Target, annotated as calmodulin from Hyphomicrobiales: MALLGYPPHVTLAIYEGDVVGENEVRRALDEATRNIGAMTLTFDAIRSFEGPPMVLWASPRPSVVLRKIHEAVHATIDPMSCRLHYRPGTWRPHCTLGTQVRNDRREAALAYARNADSVFDVVFDAIDCIYFPPIKPFDLRKIS

Starting design, a 63-residue minibinder: QPIVIYLPLRFPLTNPTGRSFWLYLRRINEEGRREARERPGEPVFETYDEAFEAAKDRAERRQ

The predicted pose of the binder on its target:
Amino acid sequence: MALLGYPPHVTLAIYEGDVVGENEVRRALDEATRNIGAMTLTFDAIRSFEGPPMVLWASPRPSVVLRKIHEAVHATIDPMSCRLHYRPGTWRPHCTLGTQVRNDRREAALAYARNADSVFDVVFDAIDCIYFPPIKPFDLRKIS
Amino acid sequence: QPIVIYLPLRFPLTNPTGRSFWLYLRRINEEGRREARERPGEPVFETYDEAFEAAKDRAERRQ
């Protein structure tokens, strides 16, 4: 069962809906997917912020395809309209794994994250635009 | 209401080791969110993105 109603993901951009509208976002997706197929990201580290809040996240190896899709979004919509953490220059690609890990499991989760055996590939074959919260998708696109 | 552009994981991981770990983390995180709602004063973020932003801001201000 999904914790917040949306899947594990890599965030490319977040905008305030009264500043950036759906048509601008659809145009950004048009540009971002024009020459991009499905991509494989290799996650080679589980990292943490101690917090509060403690956050566990998977870090991908650098990817030319990921960088290009992110650049295309921000070339289409002014990056100053995007939240700071997702702008070119400050964006840290990641997949968040946990934000509220049980207190009695925190040390075990951190110990596991330090294990070098946590290298794995994930295929990303879609890009989505949603209002959130609550989740209201409005332009899910396959990338193939 | 914020608009988010993201790359979703749409199907199960193909790497059995990675799949087991991500499922484990998701489970203990769900349990933790339930516990946090029962304790006053512990923050519960509505989204993973807000939690990451807050944690990153805090880490960058430390030192």

The modelled site spanned much of the target. The binder's N-terminal strand made backbone hydrogen bonds with target strands around V10–Y15 and D128–I130. Its first helix lay against target Y112 and the L97–R102 stretch, and its second helix ran past target F49, W57 and H85. All structures and outcomes here came from computation, and none from experiment.

Step 1 was W22F+R58K, made on the starting design as the current lead. Binder W22, in the first helix, rested on target P8, while R58, in the second, touched target G51 and P52. The variant ranked about level and was set aside. F22 kept target P8 and added L97, and K58 preserved a hydrogen bond to the target G51 backbone, suggesting that similar side chains sufficed.

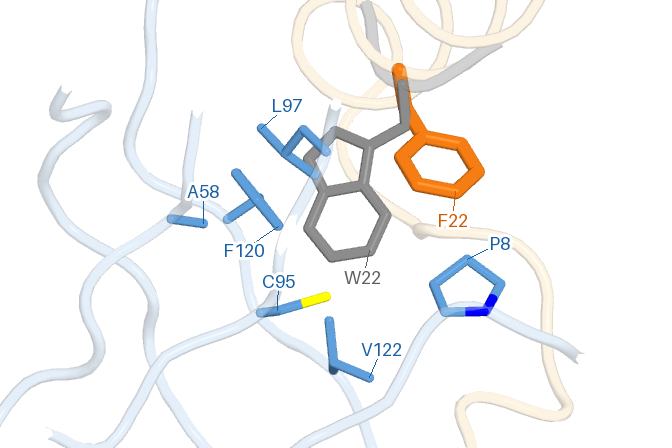
W22F near target P8, L97 and F120, with the old side chain gray, the new one orange and target residues blue. Each close-up shows one of several predicted models, with close polar atoms joined by dashes; the text follows the consensus of the predictions, so the two can differ.

Step 2, I28V+A36L, changed the first helix, where I28 contacted target V101, R102 and R105, and A36 met target Q100. The pair was computed to be neutral, so the lead stayed. The shorter valine retained only target R105, and the longer leucine found no partner beyond Q100.

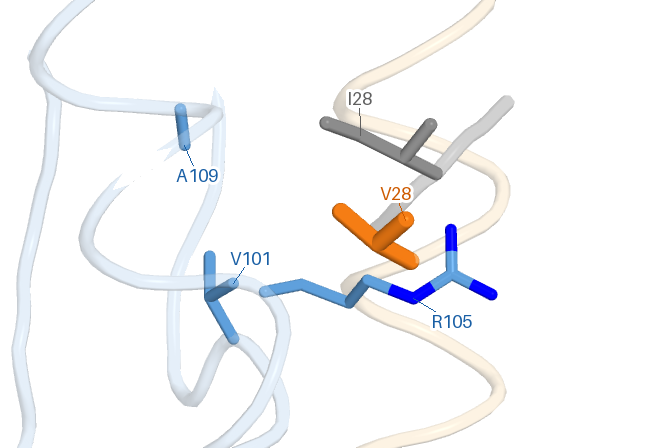
I28V beside target V101, R105 and A109.

Step 3 introduced F21Y+E30Y in the same helix. F21 had sat against target I46 and Y112, and E30 against target L3. The ranking hardly moved, and neither mutation was kept. Y21 held target Y112 but lost I46, while Y30 shifted to target A2.

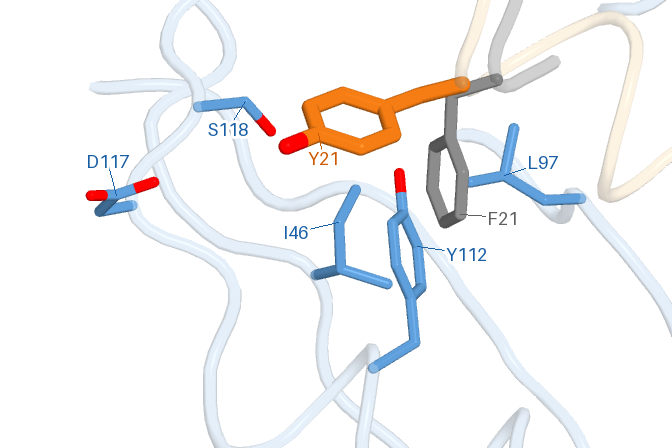
F21Y among target I46, L97 and Y112.

Step 4 tested F21L alone, removing the ring that lay on target I46 and Y112. It ranked alongside the current lead without replacing it. Leucine reached both partners, so this hydrophobic patch apparently did not require an aromatic side chain.

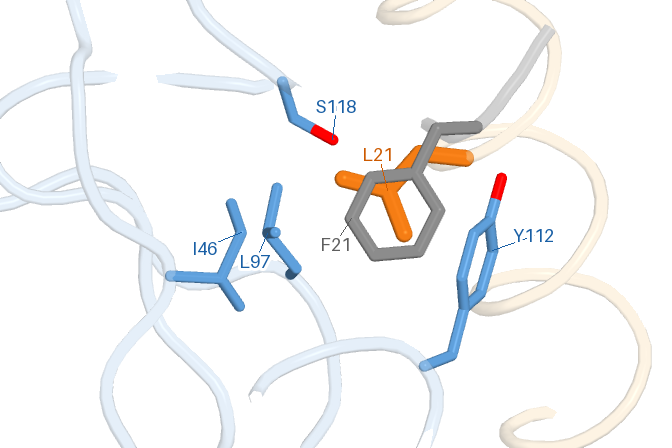
F21L with target I46, L97, Y112 and S118.

Step 5 was F21L+K56P. Besides the phenylalanine on target I46 and Y112, it replaced a second-helix lysine that lay along target F49, H85 and R92 and hydrogen-bonded to H85. This variant ranked lower and was dropped. L21 kept its partners and added target A113, but P56 only grazed target F49. Since F21L alone had been neutral, proline was the likely cause: it lacks lysine's reach and has no backbone NH to sustain a helix.

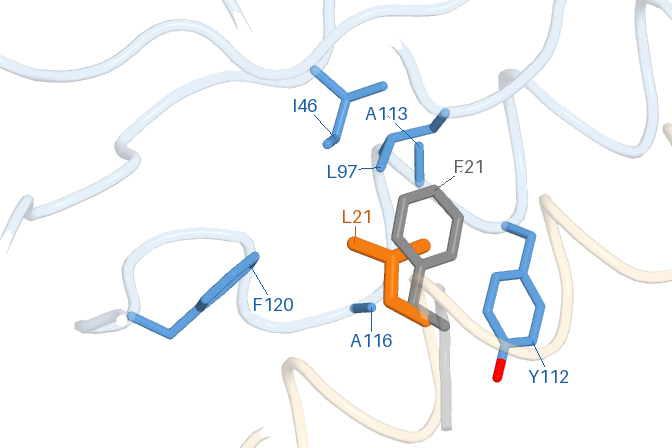
F21L near target I46, Y112 and A113.

Step 6 made R62L near the end of the second helix, where the arginine had only brushed target E50. The computed effect was negligible, and the lead was unchanged. L62 formed no lasting contact with the target, consistent with a position at the rim of the site.

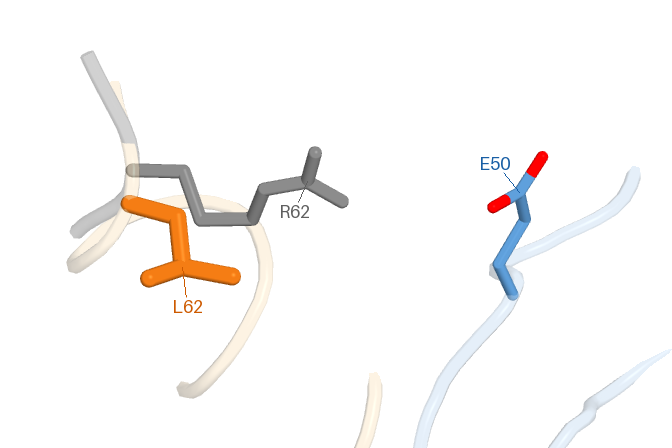
R62L and target E50.

Step 7 combined F21Q+E31D in the first helix. F21 had covered target I46 and Y112, and E31 had formed a salt bridge with target R102. The variant ranked about the same and was not retained. Glutamine kept both contacts and hydrogen-bonded to target S118, while aspartate preserved the salt bridge. Even a polar residue thus seemed acceptable at position 21.

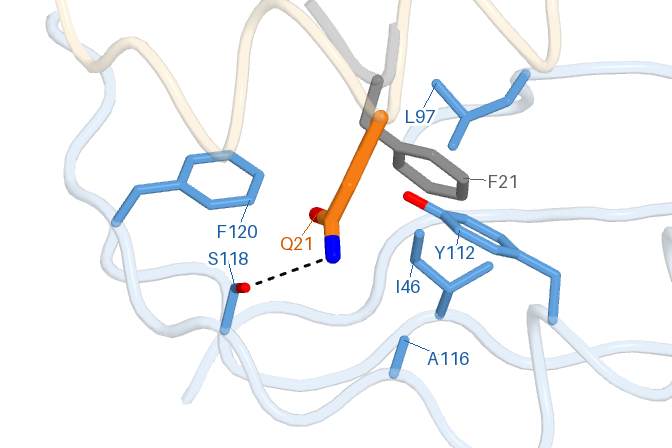
F21Q beside target I46, Y112 and S118.

Step 8 was Q1M+E35K. The binder's N-terminal Q1 had rested on target Y131 and P133, with hydrogen bonds to the backbones of G17, P133 and P134. E35, in the first helix, had paired with target R102. Together the mutations were computed to be neutral, leaving the lead in place. M1 kept the packing and the bond to target G17 but lost the others. K35 put a positive charge beside target R102, while binder E31 gained a salt bridge to target R105, so opposing effects may have cancelled.

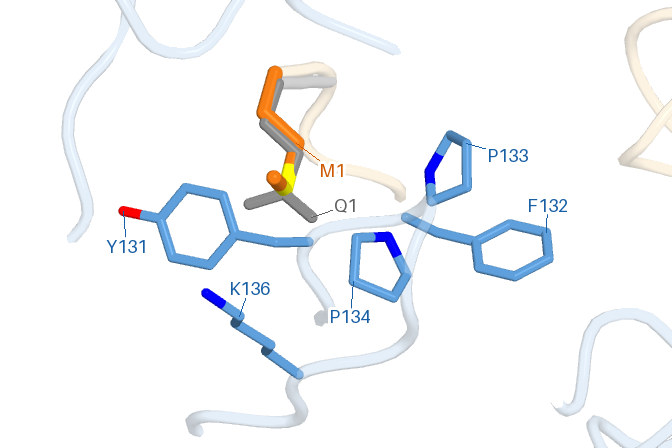
Q1M near target Y131, P133 and P134.

Step 9 altered the strand with L7I+P8K. L7 had nestled among target L12, M39, F124 and I127, and binder P8 lay on target A126 and I127. No real change in rank followed, and the pair was left behind. I7 traded target L12 for V10 within a still hydrophobic environment. K8 added backbone hydrogen bonds and a salt bridge to target D128, which showed that extra contacts need not lift a design.

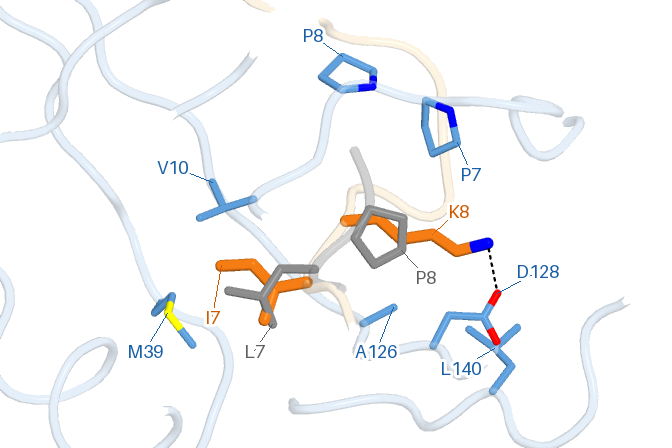
L7I+P8K among target V10, M39, A126 and D128.

Step 10, E31H+E35R, replaced both glutamates that formed salt bridges with target R102. The design ranked level with the current lead, which stayed. H31 made only glancing contact with target R102 and R105, and R35 brought like charge close to R102. These salt bridges probably contributed little, as is common for charge pairs exposed to water.

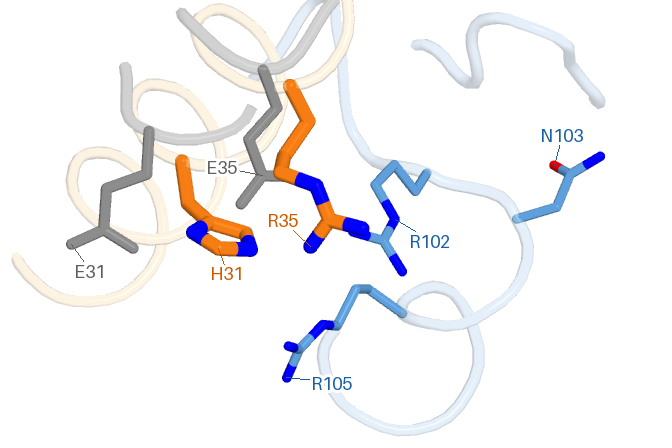
E31H+E35R facing target R102, N103 and R105.

Step 11 paired F21L+Y48F. F21 had touched target I46 and Y112, while Y48, in the second helix, lay against target L4, T96 and T99 and made a backbone hydrogen bond to target Y6. The result was computed to be neither favorable nor unfavorable and was not adopted. L21 kept its partners, and F48 held only target T96 and T99, suggesting that the ring could serve without its hydroxyl.

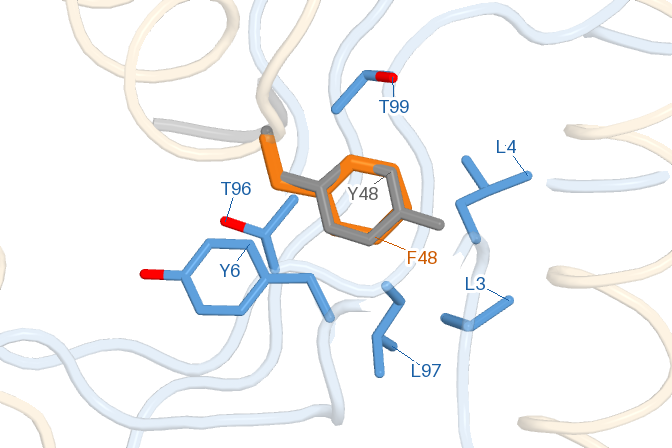
Y48F with target L4, Y6, T96 and T99.

Step 12 applied Q1M by itself, at the glutamine that lay on target Y131 and P133 and bonded to the nearby backbone. It ranked higher and became the current lead. M1 retained that packing and the backbone bond with target G17, while giving up the bonds to target P133 and P134. A nonpolar side chain may suit the tyrosine and proline rings better, although the contacts did not clearly explain the gain. E35K may have masked it in step 8, though a positive residue at 35 had been tolerated alongside E31H.

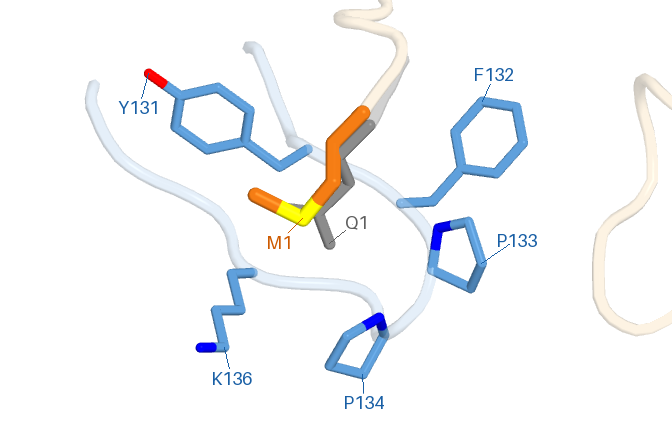
Q1M against target Y131, F132 and P133.

Step 13 added I3P+Y48F to the lead carrying M1. In the strand, I3 had paired its backbone with target Y15 and contacted target G21, V25, Y131 and F138. In this lead, Y48 touched target M1, Y6, P8, H9, T96 and T99. The combination was computed to be unfavorable and was discarded. The binder shifted, leaving P3 packed only against target Y131, and F48 against target L3 and T96–T99. Because Y48F had been tolerated in step 11, suspicion fell on the proline.

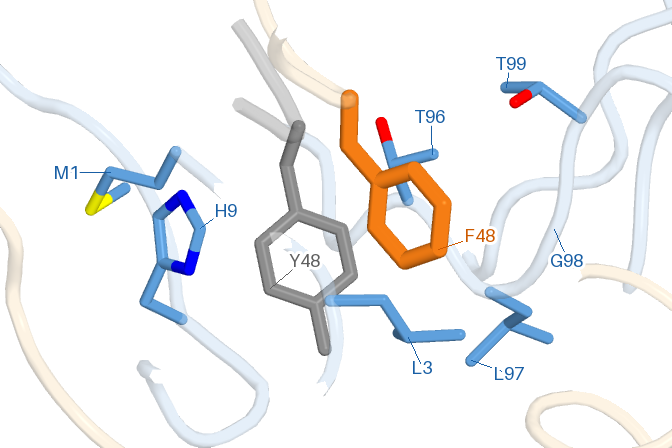
Y48F near target L3, T96, L97 and T99.

Step 14 isolated I3P, at the residue bonded to target Y15 and tucked against V25, Y131 and F138. It ranked lower, so isoleucine stayed. The strand again slipped: P3 paired with target G17, binder I5 took over target Y15, and binder V4 replaced P2 opposite target F132. Proline cannot donate a backbone hydrogen bond, which probably disrupted the original pairing and, with the lost packing, could account for step 13 as well.

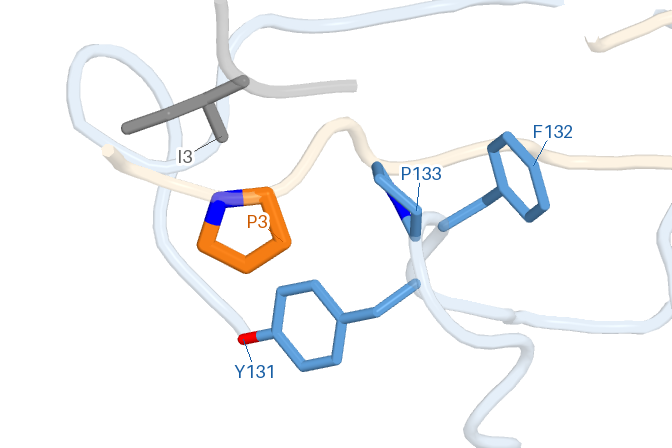
I3P by target Y131, F132 and P133, with the old binder overlaid on the new pose.

Step 15 made A55F in the second helix, where the alanine's methyl group sat against target F49 and V55. The variant ranked far lower and was rejected. F55 kept both partners and reached target G51, but binder R58 lost its hydrogen bonds to the backbones of target E50 and P53. The ring was probably too bulky for this close approach and disturbed the fit of helix against loop.

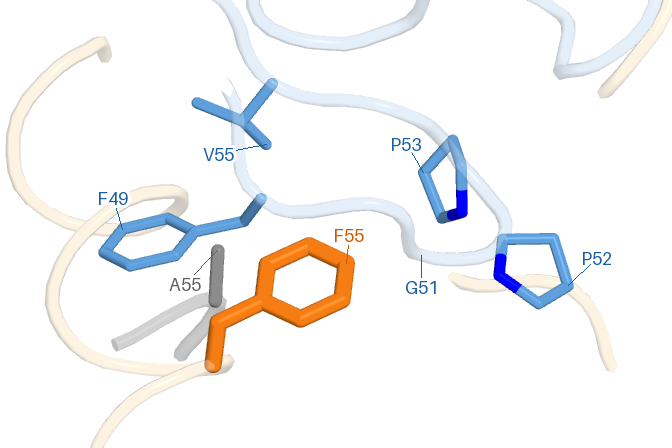
A55F among target F49, G51, P53 and V55.

Step 16 brought G18I+F21L into the first helix. G18 had made no consistent target contact, and F21 lay on target I46, Y112 and A113. The pair was computed to be favorable and became the current lead. I18 reached target F120, L21 kept the phenylalanine's partners, and binder N15 and T17 gained hydrogen bonds to target D117. F21L had been neutral on the earlier lead, which pointed to G18I, although that mutation was never tested alone. Isoleucine plausibly added hydrophobic contact and steadied the helix more than flexible glycine could.

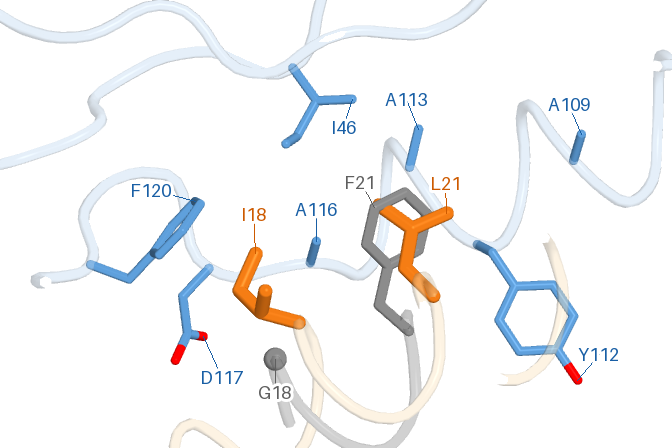
G18I+F21L beside target I46, Y112, D117 and F120.

The best design overall carried Q1M+G18I+F21L and ranked far higher than the start, with a confidently predicted interface.

Final design: MPIVIYLPLRFPLTNPTIRSLWLYLRRINEEGRREARERPGEPVFETYDEAFEAAKDRAERRQ

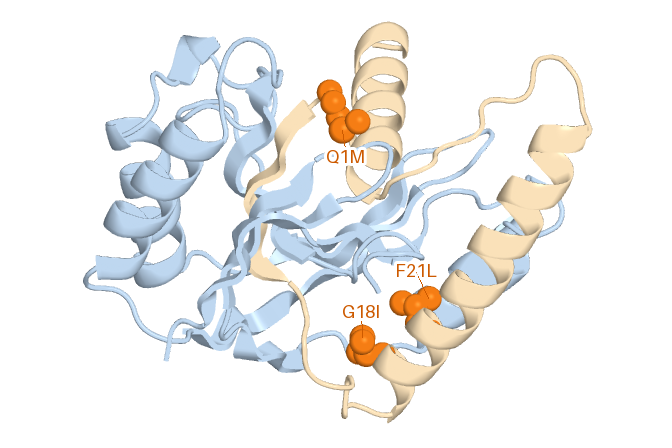
The whole final complex, with the target pale blue, the binder pale orange and the Q1M, G18I and F21L side chains as orange spheres.

For this target, the predictions favored a binder strand with intact backbone pairing and hydrophobic side chains at positions 3, 5 and 7, facing target residues such as V25, L12 and I127. They preferred methionine to glutamine at position 1, against target Y131 and P133. In the first helix they favored isoleucine at 18, reaching target F120, together with leucine at 21, although aromatic and polar residues also fitted at 21. The second helix rested on aromatic rings at 48 and 52, the latter never varied, with a small alanine at 55 against target F49 and V55 and a long lysine at 56 reaching target H85.

The predictions disfavored proline at strand position 3, probably proline at helix position 56, and above all a bulky ring at 55. Variants that changed the charges facing target R102, added a salt bridge to target D128 or altered binder position 62 made little computed difference.